The target was small ribosomal subunit protein bS6 from Bacillota.

Target sequence: MTYESVIIFSPQLDEEALENAINRVQEVIKNGEGEIIKADRWGKRRLAYEIKDFTEGYYLLVEMNAPSSAVQELDRVLRISDDVIRHMIIRLNT

Starting minibinder: MTKKEKGKKIIDILINKYGFDAEELYEHVAIFPGFDEDKSGTLEERSEELIEFISKFLDEGFLEEIEKKDSKEDAIDALKLYIDVKSRQ

Backbone model:
């Protein structure tokens, strides 16, 4: 199945923390036997609306081929991460 | 399902499942670049404008995602995040 994950990281992360957070996302996908098709770092962008008192965040878009179990684990990791202010995972048309 | 049919379905879900009205939805979407706000139109005309704008971005996976949200706020947040991302791609 092909999925797209939109991840917004806290703007309070410094460069090292952001890199580590992005690497963790990629490792979770790979450990679940997912293949990353594209990882697109948009950098710090203004949010369309305020989230948790933030007006900006670091955007990462990841397109992947992965089993549903890997997507469920990614969703779980993102939900509990203090570094992630918002995420969404969408199944793309096959 | 056509993109326009997906847009109508999203609006229907927001109104009937999550309790939005059309004016409220219009105001949420009017913040995005590329949406030409025309306050002189009738409610029906402005509703059609909203459907056309949202429909440009939709795929089947987003319909699945928005239906599983737990609250009105989560549902509109998901739509706005989706538009934000897709309008920039």
């Amino acid at each position: 199945m092909t999925y797209e994950s939109v991840i917004i990281f806290s703007p309070q992360l410094d460069e090292e923390a952001l890199e580590n957070a992005i690497n963790r996302v990629q490792e979770v996908i790979k450990n679940g036997e997912g293949e990353i098709i594209k990882a697109d770092r948009w950098g710090k962008r203004r949010l369309a609306y305020e989230i948790k008192d933030f007006t900006e965040g670091y955007y990462l878009l990841v397109e992947m081929n992965a089993p549903s179990s890997a997507v469920q684990e990614l969703d779980r990791v993102l939900r509990i991460s203090d570094d992630v202010i918002r995420h969404m995972i969408i199944r793309l048309n096959t | 399902m056509t993109k326009k049919e997906k847009g109508k379905k999203i609006i229907d879900i927001l109104i009937n499942k999550y309790g939005f009205d059309a004016e409220e939805l219009y105001e949420h979407v009017a913040i995005f670049p590329g949406f030409d706000e025309d306050k002189s139109g009738t409610l029906e005309e402005r509703s059609e404008e909203l459907i056309e704008f949202i429909s440009k971005f939709l795929d089947e996976g987003f319909l699945e995602e928005i239906e599983k949200k737990d609250s009105k706020e989560d549902a509109i947040d998901a739509l706005k995040l989706y538009i934000d991302v897709k309008s920039r791609q």

All structures and outcomes described here were computed, not measured.

## Candidate 1: E60P

With E60P, the modelled interface improved over the start. The glutamate in this binder loop had only grazed target N93, whereas proline lay against L92, N93 and T94, and neighbouring binder D59 gained contact with L92. Proline's rigid ring may have settled the loop against the target's tail. This became the current lead.

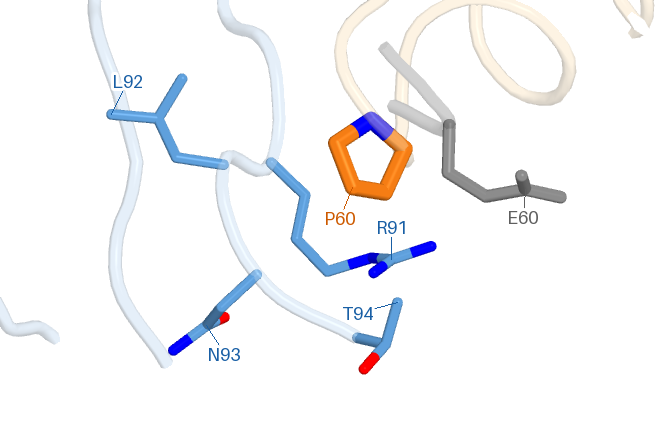
E60P beside target R91, L92, N93 and T94, with the old side chain gray, the new one orange and target residues blue. Here and below, any dashes link polar atoms that lie close in one sampled model; a bond that most other predictions lack is treated as absent in the text.

## Candidate 2: E52Y, K56L, G61Q

E52Y, K56L and G61Q together gave a predicted loss. Positions 52 and 56, in binder helix 3, made no lasting target contact. In helix 4, G61 had formed a backbone-to-backbone hydrogen bond with target R91, but glutamine merely rested against that residue, and binder D59 and P60 lost target L92. Glycine probably allowed a closer backbone approach.

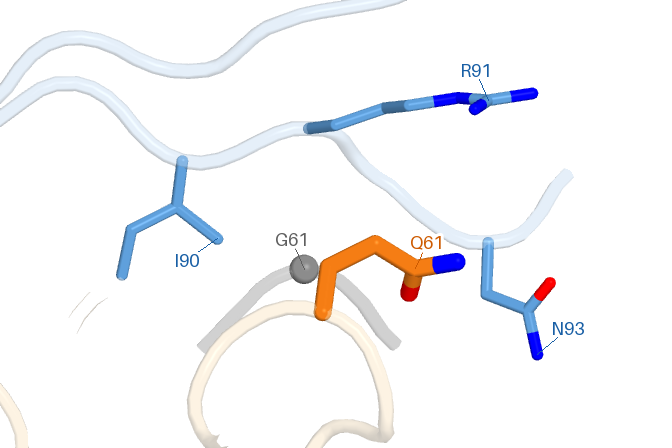
G61Q with target I90, R91 and N93.

## Candidate 3: P60H, E64I, D77E

The modelled interface deteriorated with P60H, E64I and D77E. Histidine gave up proline's contacts with the target's tail, and isoleucine removed the salt bridge to target R91. E77, in binder helix 5, gained a salt bridge to target R86, apparently too little to compensate.

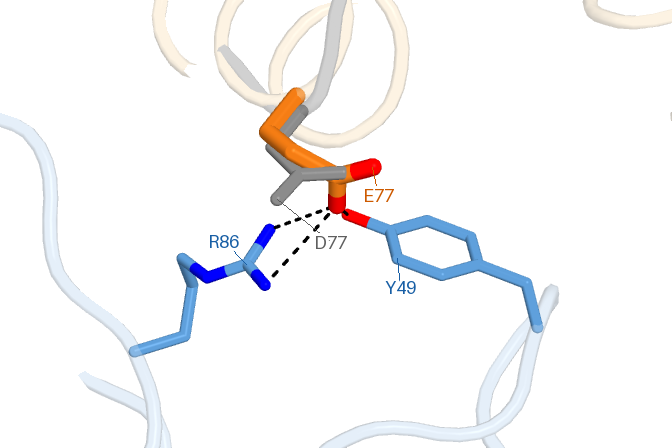
D77E with target Y49 and R86.

## Candidate 4: D77S, K86L

D77S with K86L produced a large predicted loss. In the current lead, binder D77 hydrogen-bonded to target Y49 and touched target R86, while binder K86 paired with target E4. Removing both charges plausibly weakened helix 5's hold, but the complex was too uncertain for new contacts to be read.

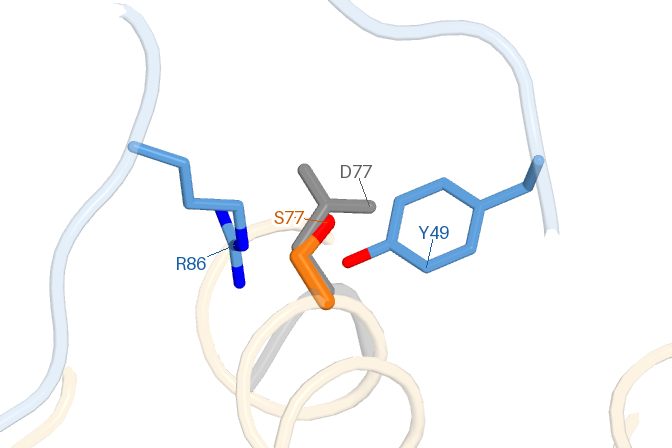
D77S with target Y49 and R86.

## Candidate 5: E27K

E27K left the prediction essentially unchanged and was not kept. Neither side chain at this helix 2 position engaged the target consistently, which probably explains why reversing the charge mattered so little.

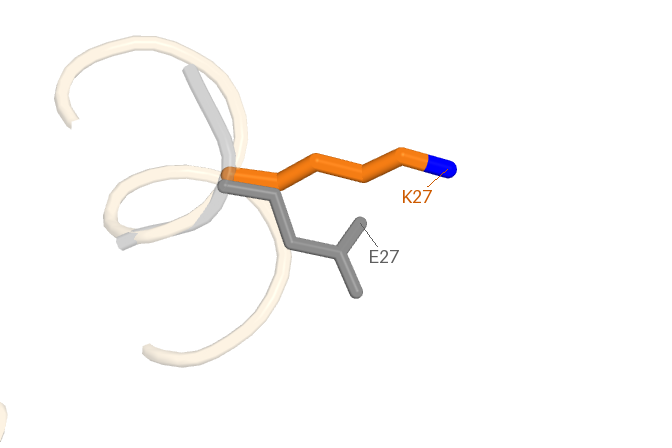
E27K, with no target residue near enough to show.

## Candidate 6: D77E

On its own, D77E was predicted to be neutral. The longer side chain formed a salt bridge with target R86, and the residue leaned on target Y49 while retaining its backbone hydrogen bond there. The extra contacts brought no clear benefit, so the current lead stood.

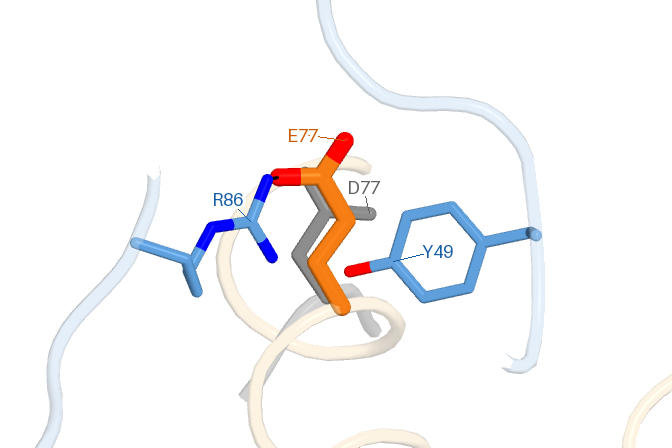
D77E beside target Y49 and R86.

## Candidate 7: P60G, K80R

P60G plus K80R was expected to hurt. Arginine touched target Y49 as lysine had, but glycine only brushed target R91 and N93. Binder D59 also lost target L92, and binder E65 lost target M88 and I90. Trading proline's ring for a flexible residue seems the likelier cause.

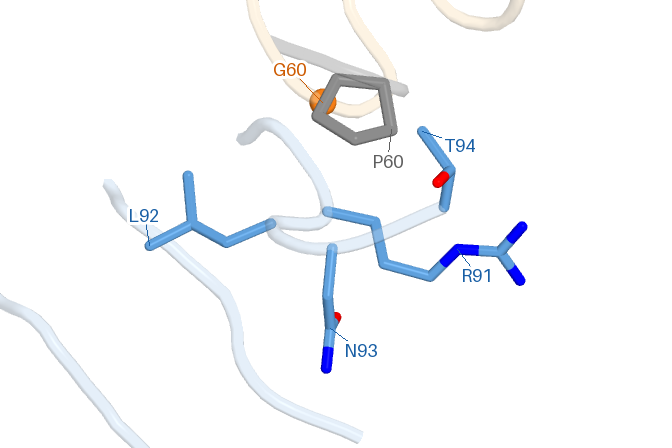
P60G with target R91, L92, N93 and T94.

## Candidate 8: D77E, A78L

Pairing D77E with A78L brought a predicted gain. In helix 5, alanine had scarcely reached target M88, whereas leucine packed against it, although binder E65 lost its own contact there. E77 exchanged the hydrogen bond to target Y49 for a salt bridge to target R86. Since D77E alone had been neutral, the gain probably came from leucine covering the hydrophobic methionine, perhaps with help from E77. Both replacements joined the current lead.

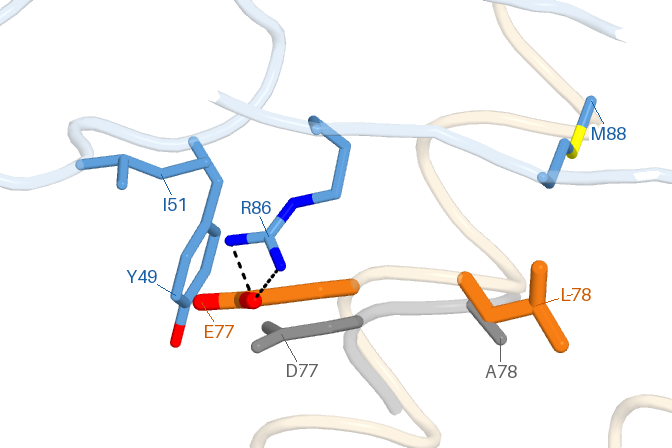
D77E and A78L with target Y49, I51, R86 and M88.

## Candidate 9: E73M, L81E, V85M

With E73M, L81E and V85M, the modelled interface deteriorated sharply. Position 73 stayed clear of the target, and M85 kept valine's partners. Binder L81 had sat against target V6, R86 and M88; glutamate lost V6 but reached I8 and hydrogen-bonded to Y59. Burying a charge on this largely hydrophobic sheet likely cost more than that bond returned, though the replacement was not tested alone.

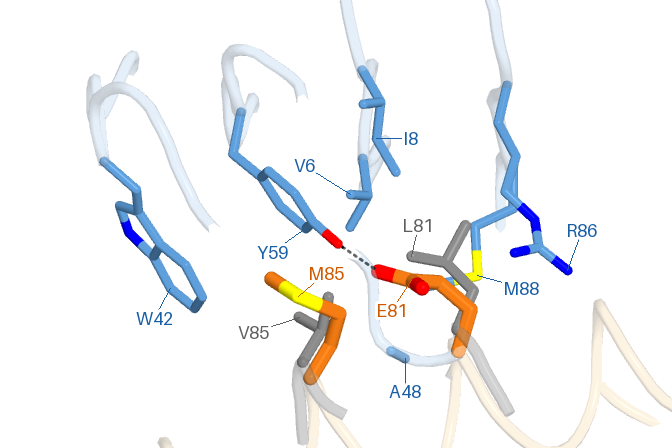
L81E and V85M with target V6, I8, W42, Y59, R86 and M88.

## Candidate 10: F62V, K86E

A large predicted loss followed F62V and K86E. Valine fell short of target I90, which phenylalanine had touched, and glutamate turned the salt bridge with target E4 into a meeting of like charges. Binder G61's backbone hydrogen bond and L78's contact with target M88 also disappeared. Either replacement could have been responsible.

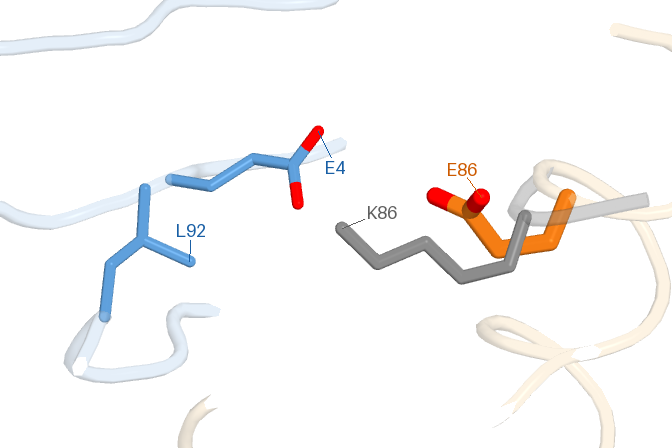
K86E with target E4 and L92.

## Candidate 11: K86I, R88N

K86I and R88N were expected to hurt badly. Binder K86 had paired with target E4, and binder R88 had lain against target W42, close to R45. The new binder could not be placed reliably, but this was another large setback in a candidate lacking K86, which suggested that its salt bridge mattered.

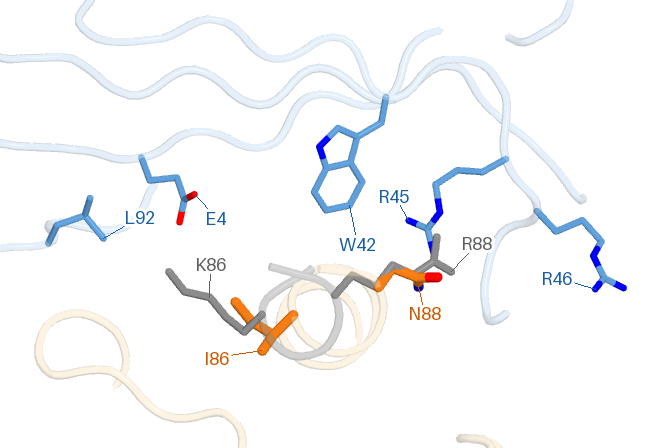
R88N and K86I with target E4, W42, R45, R46 and L92.

## Candidate 12: E73S, Y82H

The combination of E73S and Y82H gave a predicted loss. Position 73 again made no persistent contact. Histidine kept tyrosine's partners, target M88 and I90, but binder F62 lost I90 and binder D59 approached the like-charged target E4. The smaller, more polar ring may have supported this hydrophobic cluster less well.

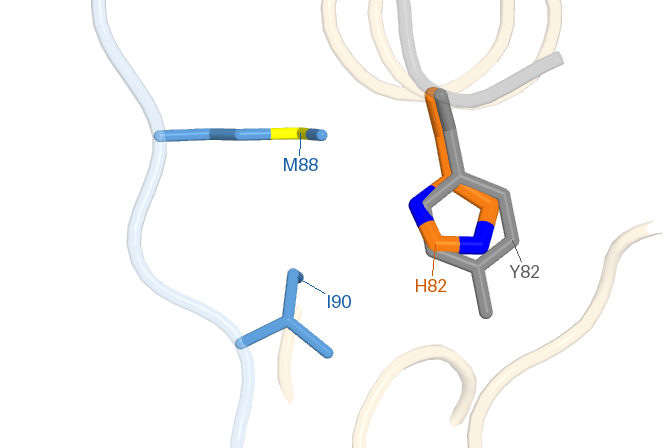
Y82H with target M88 and I90.

## Candidate 13: G61E, V85M, R88W

G61E, V85M and R88W made the modelled interface deteriorate severely, leaving no trustworthy arrangement to inspect. Binder G61 had bonded to the backbone of target R91, V85 had nestled among target V6, W42, L61 and M88, and R88 had touched W42. Added bulk may have crowded these sites, but the cause remained unresolved.

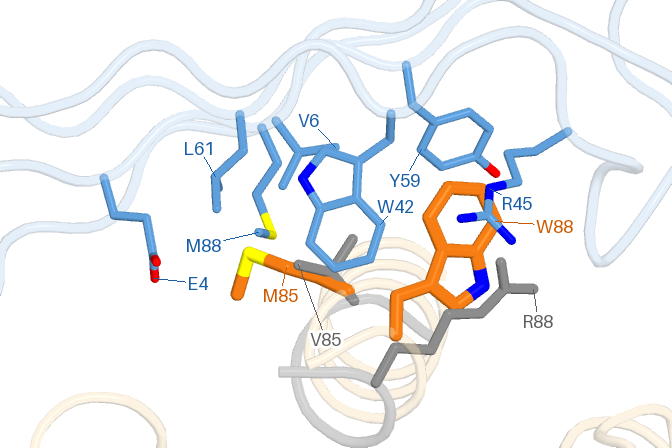
V85M and R88W with target V6, W42, R45, L61 and M88.

## Candidate 14: S47K, I83L, R88Q

S47K, I83L and R88Q yielded a large predicted gain. Positions 47 and 83 had no stable target contact before or after. Glutamine preserved arginine's contact with target W42 while removing a positive charge beside target R45, and binder E73 and I76 gained contact with target Y49. Relief of repulsion is the simplest reading, though the other replacements may have acted through the binder's fold. All three were carried forward.

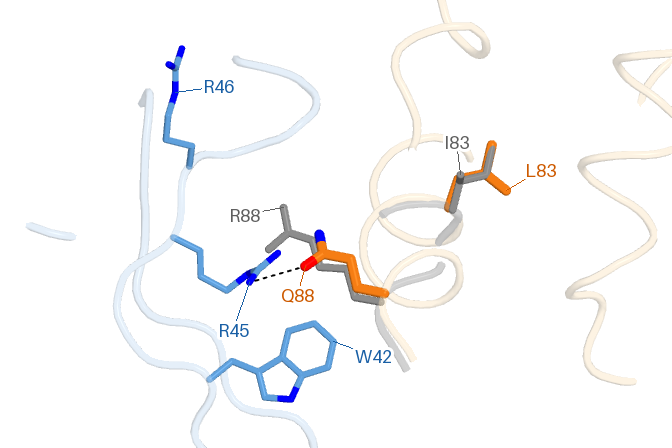
R88Q and I83L with target W42, R45 and R46.

## Candidate 15: D74E

D74E made no appreciable difference to the prediction. Neither acid at this helix 5 position held on to the target, and although binder L81 picked up target Y59, the current lead stayed as it was.

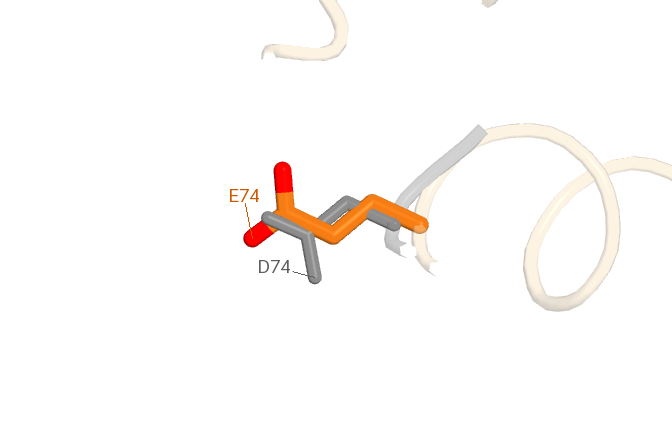
D74E, with no target residue close enough to draw.

## Candidate 16: E77F, L78N, V85L

E77F, L78N and V85L led to a steep predicted loss. Phenylalanine extended from target Y49 to I8, A48, I51 and R86, and L85 touched target W42 and L61 as well as V6. However, N78 put a polar amide against target M88 in place of leucine, and binder F32 and D84 lost target A48. The broader contacts may have reflected crowding, compounded by a poorer match to the methionine.

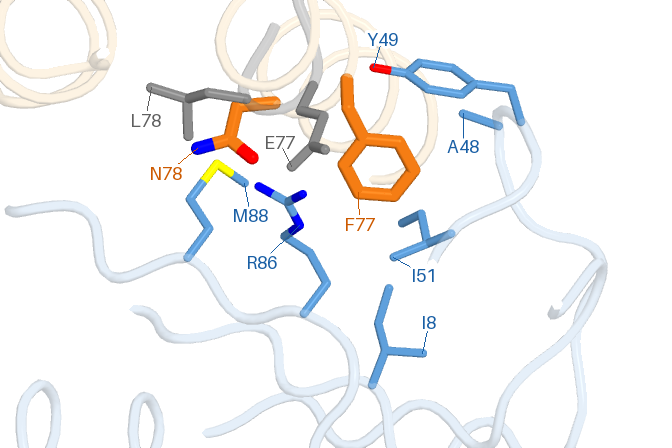
E77F and L78N with target I8, A48, Y49, I51, R86 and M88.

## Candidate 17: I31V, P60A

The modelled interface deteriorated under I31V and P60A, both in binder loops. Valine lost isoleucine's faint contact with target A48, while alanine kept target N93 and T94 but lost L92. This again fitted a preference for proline, without isolating it.

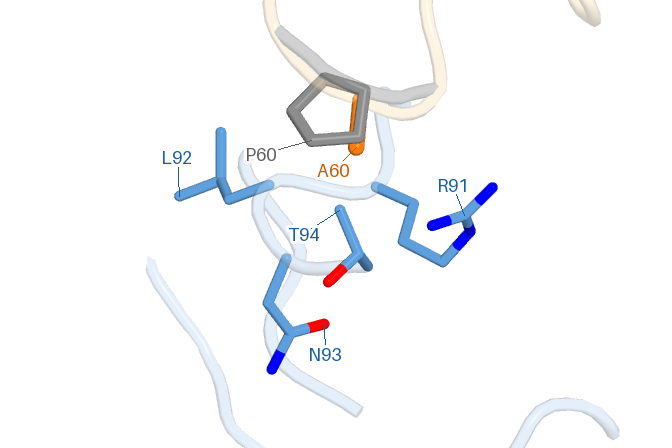
P60A with target R91, L92, N93 and T94.

## Candidate 18: R46K, K80L

R46K with K80L was expected to help. Binder position 46, in helix 3, remained out of steady contact. Leucine lay against target Y49 as lysine had, and binder H28 joined it there. A nonpolar side chain may suit the aromatic ring better, although the two replacements were not separated. Both entered the current lead.

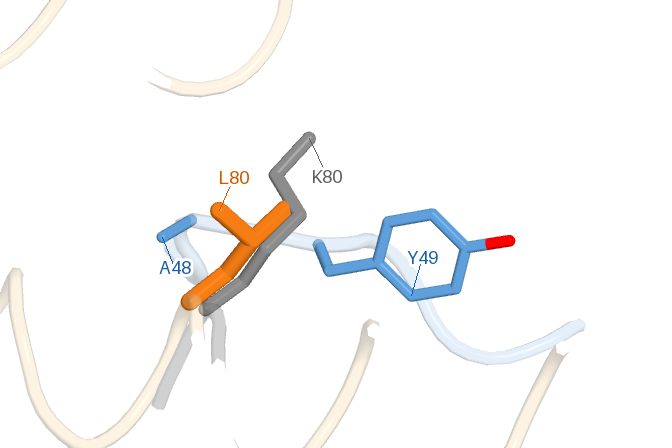
K80L with target A48 and Y49.

## Candidate 19: E64D

The prediction held level with E64D, which was not adopted. Aspartate retained the salt bridge to target R91, suggesting that charge mattered more here than length.

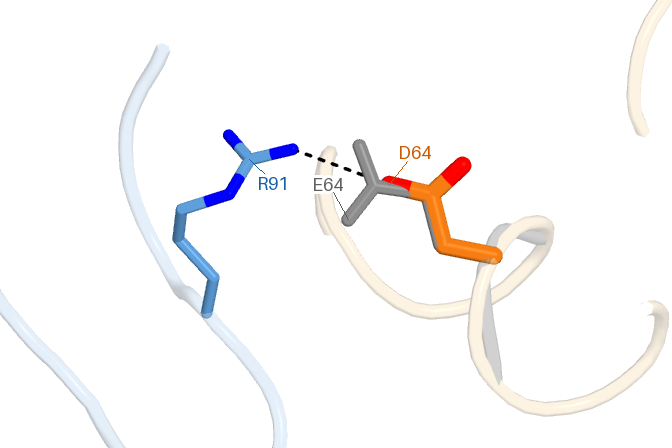
E64D with target R91.

## The final design

Candidate 18 was the best overall, with a confidently modelled interface and a large predicted gain over the start. It carried R46K, S47K, E60P, D77E, A78L, K80L, I83L and R88Q.

Final sequence: MTKKEKGKKIIDILINKYGFDAEELYEHVAIFPGFDEDKSGTLEEKKEELIEFISKFLDPGFLEEIEKKDSKEDAIELLLLYLDVKSQQ

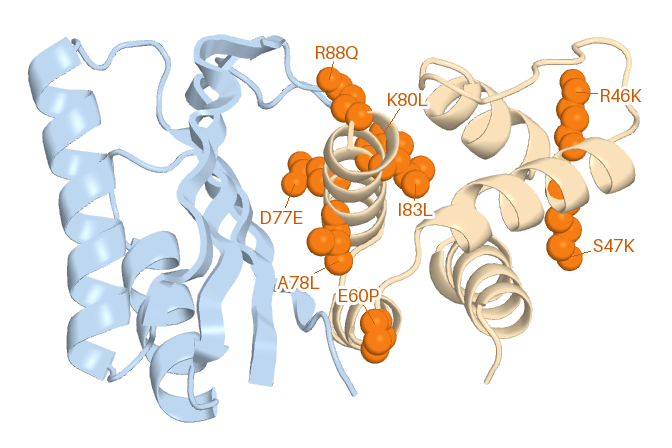
The final complex, with the target pale blue, the binder pale orange and side chains that differ from the start as orange spheres.

The predictions favored a hydrophobic face on binder helix 5, with L78, L81, Y82 and V85 covering the target's sheet around V6, W42, M88 and I90, assisted by binder F62. Nearby, they favored binder L80 against target Y49. Along the target's tail, they preferred a rigid P60 followed by G61, whose backbone bonded to target R91.

Around this core, the predictions favored complementary charges: binder K86 opposite target E4, and acids of either length at positions 64 and 77 near target R91 and R86, respectively. Neutral Q88 suited the site beside target W42 and R45. The changes to avoid, inferred mostly from combined replacements, were charged or small polar residues in the hydrophobic face, extra bulk at binder positions 61 and 85, loss of P60 or K86, and like charges facing target E4 or R45.